# Designing a minibinder against a DUF2247 family protein

Our target was a DUF2247 family protein from Chryseobacterium.

The target sequence: MNILLEKSKFTRLIQSHRGFDTFRYDCCVDWAIELLQKGIITDNVEMLASFSKPVNYWEIKHYVGNVLKEFNLEEFEGKKALASRAYFYIWSILNNEGIILHHLRTLCQMCIDDDYEESIYPFYLLKYSWEDLEELGMSCHYPNVTFNNFFEAVLNEANIWIKNFEELK

The starting binder: MTQAERILAFVDVIEAAGPGFSERMREVLRELREAVESGEGSDEEIREKIAQLRAIGLVENPKVAERVERFERYERYNERKEQ

Backbone model:
Amino acid sequence: MNILLEKSKFTRLIQSHRGFDTFRYDCCVDWAIELLQKGIITDNVEMLASFSKPVNYWEIKHYVGNVLKEFNLEEFEGKKALASRAYFYIWSILNNEGIILHHLRTLCQMCIDDDYEESIYPFYLLKYSWEDLEELGMSCHYPNVTFNNFFEAVLNEANIWIKNFEELK
Amino acid sequence: MTQAERILAFVDVIEAAGPGFSERMREVLRELREAVESGEGSDEEIREKIAQLRAIGLVENPKVAERVERFERYERYNERKEQ
């Protein structure tokens, strides 16, 4: 796999697209533009980059598949799609991209939607711990978190998850 | 954390979310705390008190019922991790 593809925060997210009925395809335009800027230039990537946001799912999905196929990138389903999507948010937390609490809420909802999937369950606990801390100044979900150490706990769990994900290769 | 410690932290959270609880709710919380702190409450008795909190919450305070459900799920998670 091209190392530029591996370094993109979008690649694994987009590989998960078939695993979620609610997948938002606008990020595929951002992905394609990023690839062009990094010198990965093909007709398929150029076509994908040419879409205007908000994209039409029925128009863009064919071109998304073409780019993924061109680079031998598997389209994940099931547990692999869950992990591939979770990677995007957990990577974003570790790299301080976006809003950590928004990513945490998304991971929590993904956990709930996949029948409380154990691999991302600590993020579910952390999300509800934050709600209790905000409302009550105390929490009983994720152990020993306070306002002072909360984001450190989030980063710690994100690092544990990434390490485990990389070891599954 | 031990199971006793987790239950007592849970009771603390629920009590902090009051005031405004009915006397029945407050009595069940007191009984649950005592069962755990005394060390004499059986697992079955403790589970019955937690189920009572959920039942009262469903009628009087839906947020309490939700917290009980999350706590019960957390306990099942901890049981799996301890095995």

Nothing here was measured at the bench; every structure and every effect on binding was a computed prediction.

## 1. K49L, N61D and R70V

Carrying K49L, N61D and R70V, the binder was predicted to attach more firmly than the starting design, and it became our incumbent. Position 49, in the binder's helix 3, and position 61, in a loop, had no lasting contact with the target before or after. In helix 4, Arg70 had rested against the target's Tyr124, Tyr128 and His141, and Val70 kept those partners. A compact, nonpolar side chain may suit that aromatic patch, though we cannot credit valine alone.

Nearby, the binder's Lys63 gained a salt bridge to target Glu131, while its Glu66 settled against target Tyr128, close to the like charge of Glu131. The binder's Ala16 lost touch with target Met138, and its Tyr74 lost a hydrogen bond to the backbone of target His141.

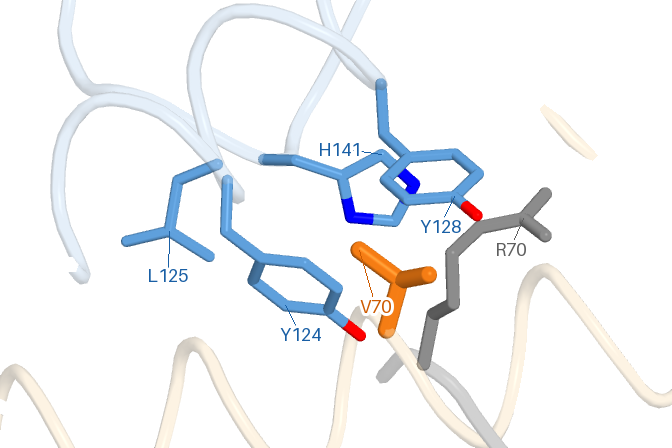
R70V beside target Tyr124, Leu125, Tyr128 and His141, with the old side chain gray, the new one orange and target residues blue. Throughout, dashed lines are the polar contacts of just the one model drawn; only those that persist from model to model count as bonds in the text.

## 2. F10M, E66H and R73I

After F10M, E66H and R73I, predicted binding was far worse than the incumbent's. The binder could not be placed reliably, so we had only the old contacts to reason from. Its Phe10 had touched target Cys140, and its Glu66 target Tyr128. Its Arg73 had lain among the target's Tyr116, Tyr121 and Tyr124, and a short, branched isoleucine perhaps could not span those rings.

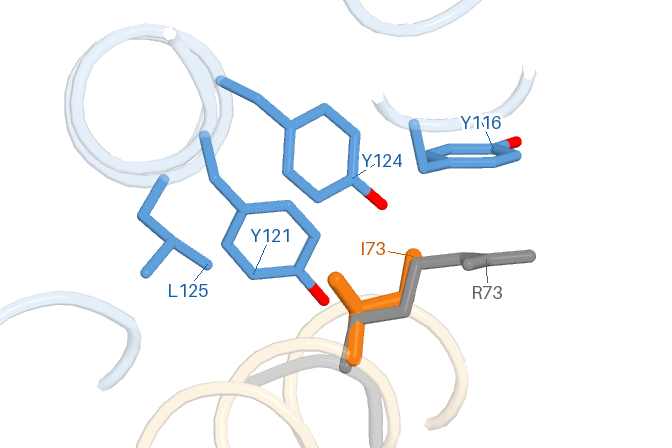
R73I laid onto the earlier design's pose, with target Tyr116, Tyr121 and Tyr124.

## 3. F10I, E69K and Y74F

With F10I, E69K and Y74F, modelled binding deteriorated sharply, and no dependable arrangement emerged. The binder's Tyr74 had nestled against the target's Leu125 and its loop from Cys140 to Pro143. Phenylalanine kept the ring, so the missing hydroxyl may have mattered. But the binder also lost its Phe10 ring beside target Cys140, and reversed the charge of Glu69, which had only grazed target Tyr116.

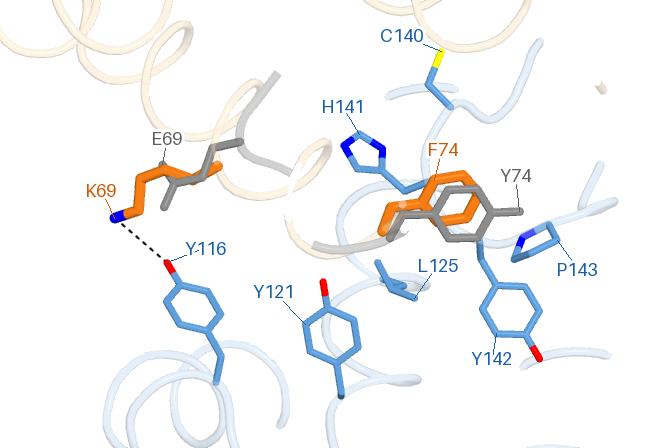
Y74F and E69K, with target Tyr116, Leu125 and Cys140 through Pro143.

## 4. V13L, R67M and R73Q

The takeaway for V13L, R67M and R73Q was a steep fall in predicted binding, with no trustworthy complex. The binder's Arg67 had formed salt bridges with the target's Asp132 and Glu135, which neutral methionine could not replace. Glutamine at 73 offered the target's tyrosines less reach and no charge, while leucine at 13 added bulk against target Met138, Ser139 and Cys140. Any of these could have contributed.

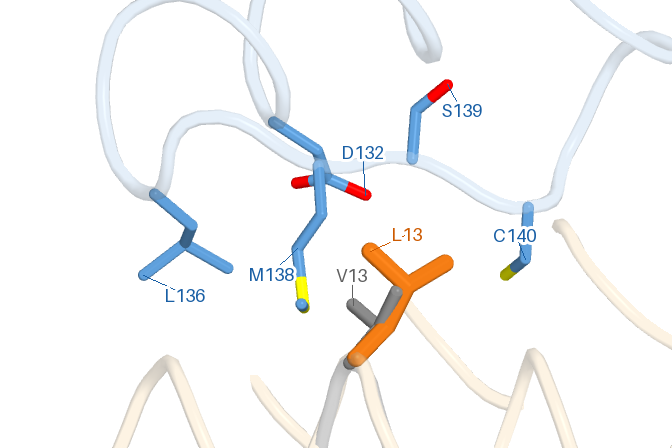
V13L superimposed on the earlier pose, with target Leu136, Met138, Ser139 and Cys140.

## 5. V13A, R73M and R80H

Carrying V13A, R73M and R80H, the binder was expected to attach far less firmly, and its position became uncertain. Alanine at 13 probably left a gap against the target's loop around Ser139. Methionine at 73 kept some length but removed a positive charge, something tyrosine rings often favor. The binder's Arg80 had only brushed target Glu118 in this incumbent, making it a less obvious suspect.

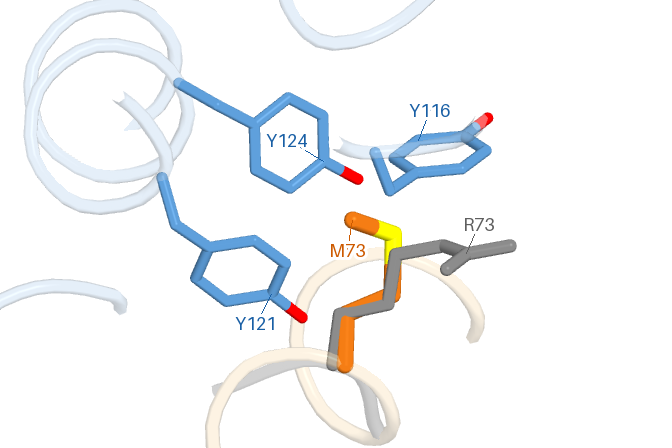
R73M laid onto the earlier pose, with target Tyr116, Tyr121 and Tyr124.

## 6. A9T, E66S and R67K

After A9T, E66S and R67K, computed binding was much worse than the incumbent's, with no reliable placement. The binder's Ala9 had just skimmed target Cys140, and serine at 66 offered less surface to target Tyr128. Lysine at 67 preserved the charge, but may have lacked arginine's reach toward target Asp132 and Glu135. Threonine and serine also tend to support helices less well than the residues they replaced.

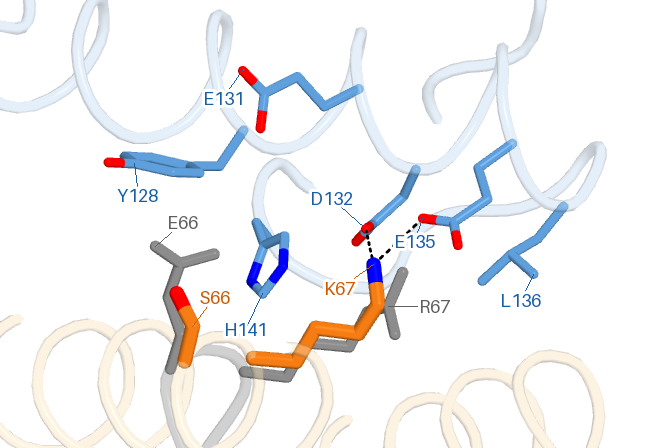
R67K and E66S, with target Tyr128, Glu131, Asp132 and Glu135.

## 7. R67S, V70P and Y77F

With R67S, V70P and Y77F, predicted binding deteriorated badly, leaving no convincing fit. All three lay in the binder's helix 4. Serine could not supply the salt bridges of Arg67, and proline may have distorted the helix right where it met target Tyr124, Tyr128 and His141. The binder's Tyr77, which had leaned on target Tyr121, Pro122 and Leu125, lost only its hydroxyl, at a cost we could not separate out.

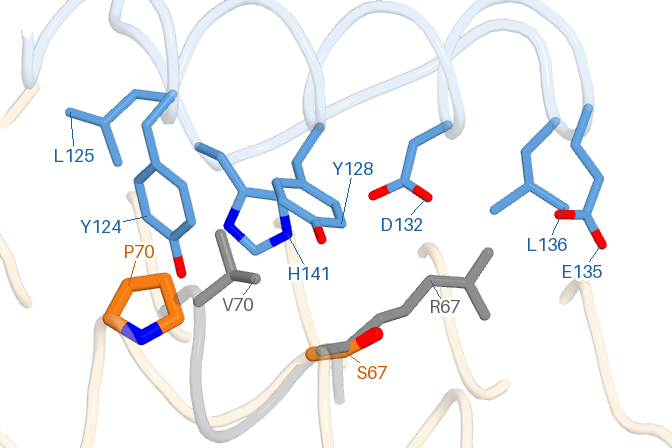
V70P and R67S overlaid on the earlier pose, with target Tyr124, Tyr128, Asp132, Glu135 and His141.

## 8. Q3R, I7V and V64L

The takeaway for Q3R, I7V and V64L was that predicted binding improved, and this design became the incumbent. Binder positions 3 and 7 sat in helix 1 and position 64 in helix 4, none in sustained contact with the target before or after. The binder's Met1 did gain a contact with target Pro143. Perhaps the helices settled differently, but the contacts explained little.

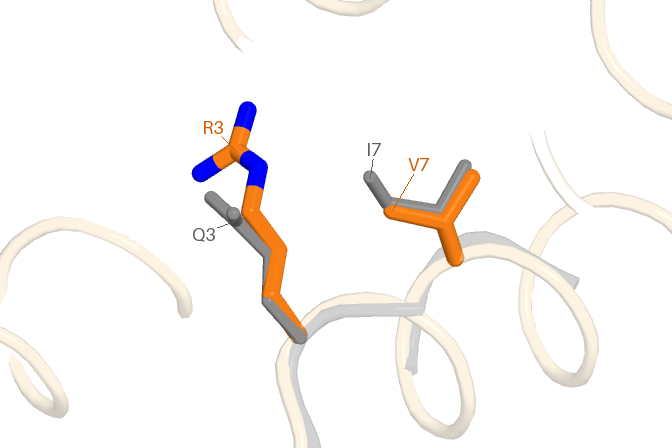
Q3R and I7V, with no target residue close enough to draw.

## 9. F10W, E66A and E69K

Carrying F10W, E66A and E69K, the binder was predicted to hold far less firmly than the new incumbent, and could not be positioned with confidence. Tryptophan may have been too bulky beside target Cys140. Alanine at 66 removed a like charge near target Glu131, which sounds helpful, but it also cut back the side chain that met target Tyr128. Lysine at 69 again reversed a charge at the interface's edge.

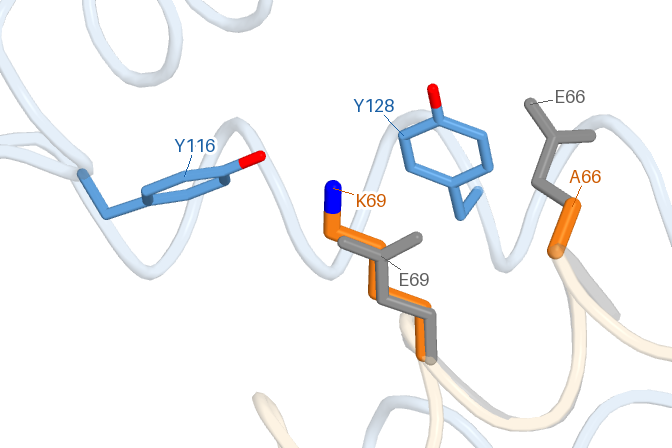
E66A and E69K laid onto the earlier pose, with target Tyr116 and Tyr128.

## 10. R67K, V70Q and Y74K

After R67K, V70Q and Y74K, modelled binding was far worse than the incumbent's, with no credible complex. The binder's Val70 and Tyr74 had covered a largely aromatic and nonpolar surface around target Leu125, Tyr128 and His141. Flexible, polar replacements probably covered it poorly. As in round 6, lysine at 67 came with other changes, so its own effect remained unknown.

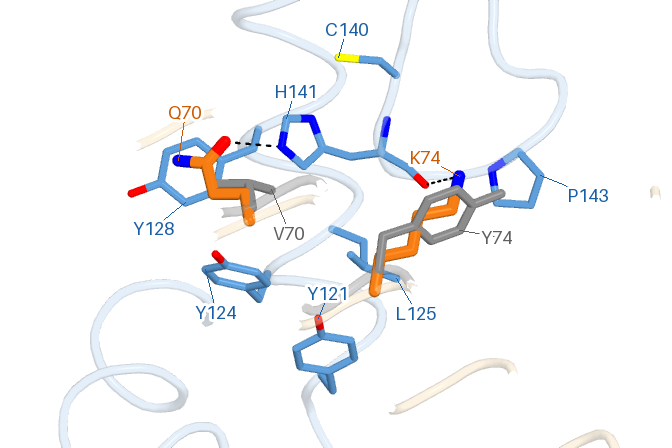
Y74K and V70Q, with target Tyr124, Leu125, Tyr128, His141 and Pro143.

## 11. V13A, E66D and R80K

With V13A, E66D and R80K, computed binding deteriorated greatly, and the binder's placement was unresolved. Notice that every charge was preserved while every side chain got shorter. The binder's Val13 had reached target Met138, Ser139 and Cys140, its Glu66 had reached target Tyr128, and its Arg80 by now had a salt bridge with target Glu118. That suggested reach and shape mattered at one or more of these positions.

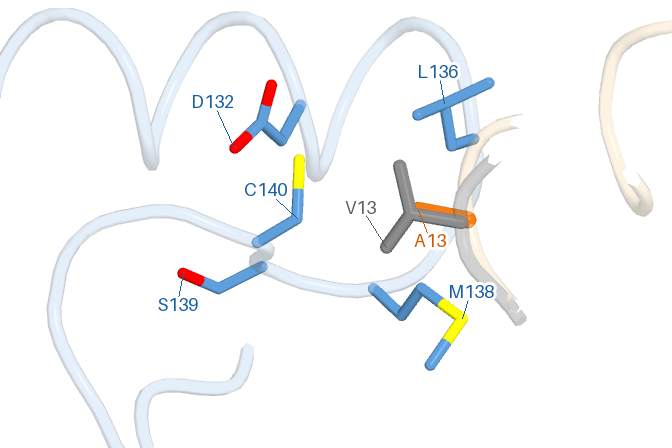
V13A, with target Leu136, Met138, Ser139 and Cys140.

## 12. V11I, G57P and L58D

For V11I, G57P and L58D, the takeaway was better predicted binding, and all three passed into the incumbent. None of these binder positions engaged the target steadily, before or after, so contacts did not explain the gain. Proline at 57 might have stiffened its loop, aspartate at 58 might have suited solvent better, or isoleucine at 11 might have steadied helix 1.

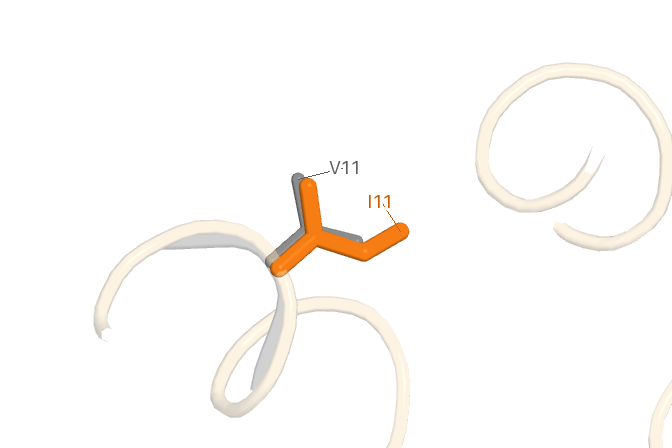
V11I, with no target residue near enough to show.

## 13. V13Y, K63P and R73F

Carrying V13Y, K63P and R73F, the binder was expected to attach much less firmly, and no clear binding arrangement appeared. Proline at 63 removed the salt-bridge partner of target Glu131 and may have strained helix 4. Tyrosine at 13 may have crowded the target's loop. Phenylalanine at 73 offered the target's tyrosines a ring in place of arginine, but in this company we could not judge it separately.

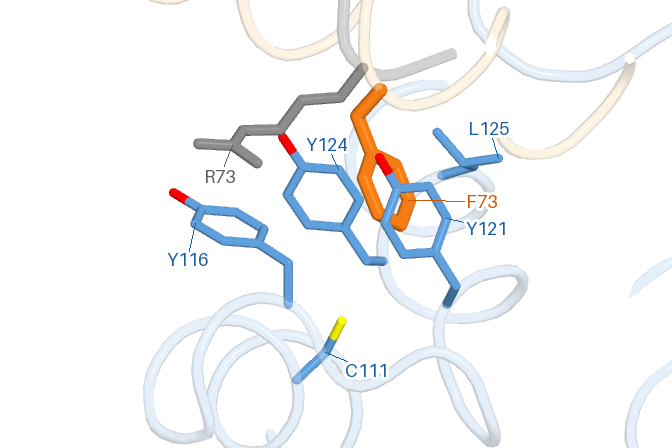
R73F superimposed on the earlier pose, with target Tyr116, Tyr121 and Tyr124.

## 14. A17S, I50L and V70R

After A17S, I50L and V70R, predicted binding was worse than the incumbent's. The binder's Ser17 still touched target Leu136, and position 50 still had no lasting contact. The restored Arg70 met target Tyr124, Tyr128 and His141, just as valine had.

But the binder's Lys63 lost its salt bridge to target Glu131, and its Glu66 left target Tyr128 and Glu131, reversing the contacts gained in round 1. Together, the two rounds suggested that valine let its neighbors approach the target, although neither isolated it.

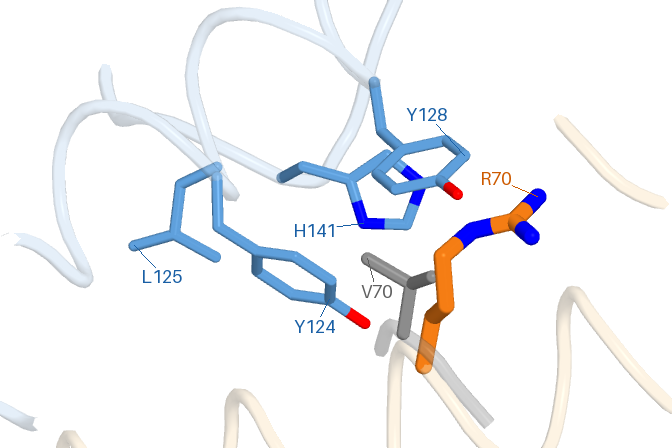
V70R, with target Tyr124, Leu125, Tyr128 and His141.

## 15. I11L, V13L and Y74R

With I11L, V13L and Y74R, modelled binding deteriorated, and the incumbent stayed. Binder position 11 remained without steady contact. The binder's Leu13 kept target Met138 and Cys140, trading Ser139 for Asp132 and Leu136. Its Arg74 kept target Leu125 and His141 and hydrogen-bonded to the backbone of Cys140 and His141, but gave up the packing against Cys140, Tyr142 and Pro143.

Target Glu118 gained a hydrogen bond from binder Tyr77 and a salt bridge from binder Lys81. Meanwhile, Tyr77 left target Leu125, and binder Arg73 lost both target Tyr124 and its backbone hydrogen bond to target Tyr121. The new polar contacts apparently did not repay the lost packing.

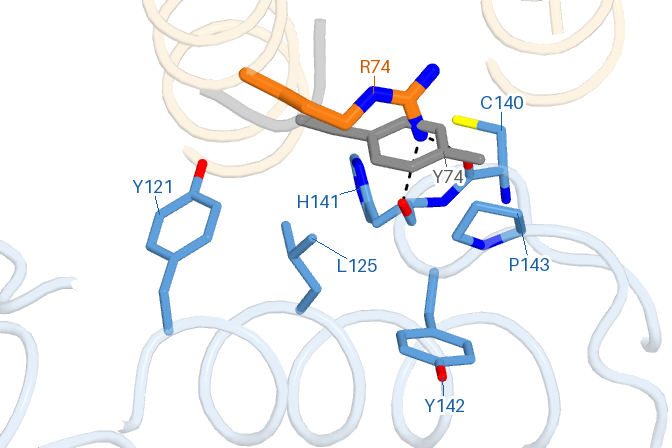
Y74R, with target Leu125 and Cys140 through Pro143.

## What this target wanted

The best design overall came from round 12. It carried K49L, N61D and R70V from round 1, Q3R, I7V and V64L from round 8, and its own V11I, G57P and L58D. It was predicted to bind far better than the start, with a confidently modelled interface.

Its sequence: MTRAERVLAFIDVIEAAGPGFSERMREVLRELREAVESGEGSDEEIRELIAQLRAIPDVEDPKLAERVEVFERYERYNERKEQ

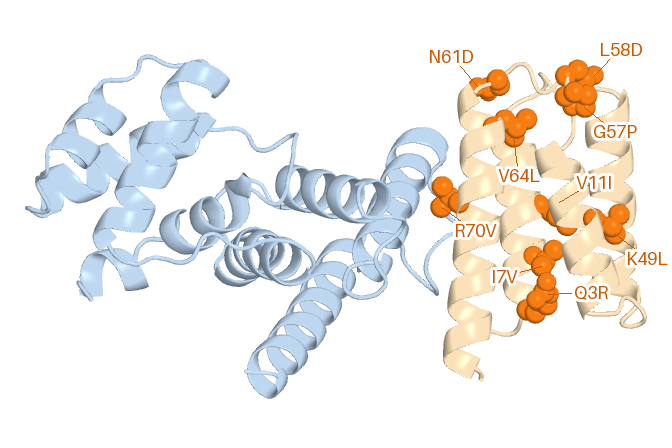
The whole final complex, with the target pale blue, the binder pale orange and side chains that differ from the start as orange spheres.

So what did the predictions favor? Helix 4 carried most of the interface. Against the target's aromatic surface, they favored a compact Val70 beside target Tyr124, Tyr128 and His141, and a long Arg73 across target Tyr116 and Tyr124. The binder's Tyr74 ring spanned target Leu125 and the Cys140 to Pro143 loop, and its Tyr77 ring covered target Glu118, Tyr121 and Leu125. Facing the target's acids, they favored long, positive side chains: binder Lys63 for target Glu131, Arg67 for target Asp132 and Glu135, and Arg80 for target Glu118.

On helix 1, they favored nonpolar side chains of the existing sizes, with the binder's Ala9, Phe10, Val13, Ala16 and Ala17 lining the target from Leu136 to Cys140.

Because changes always came in groups, each preference remained an inference. With that caution, the predictions argued against prolines in helix 4, replacing Arg67 or Arg73, altering the rings at 10 and 74, and resizing Val13. They favored keeping the contact face intact, with valine at 70, and refining the binder at positions away from direct contact.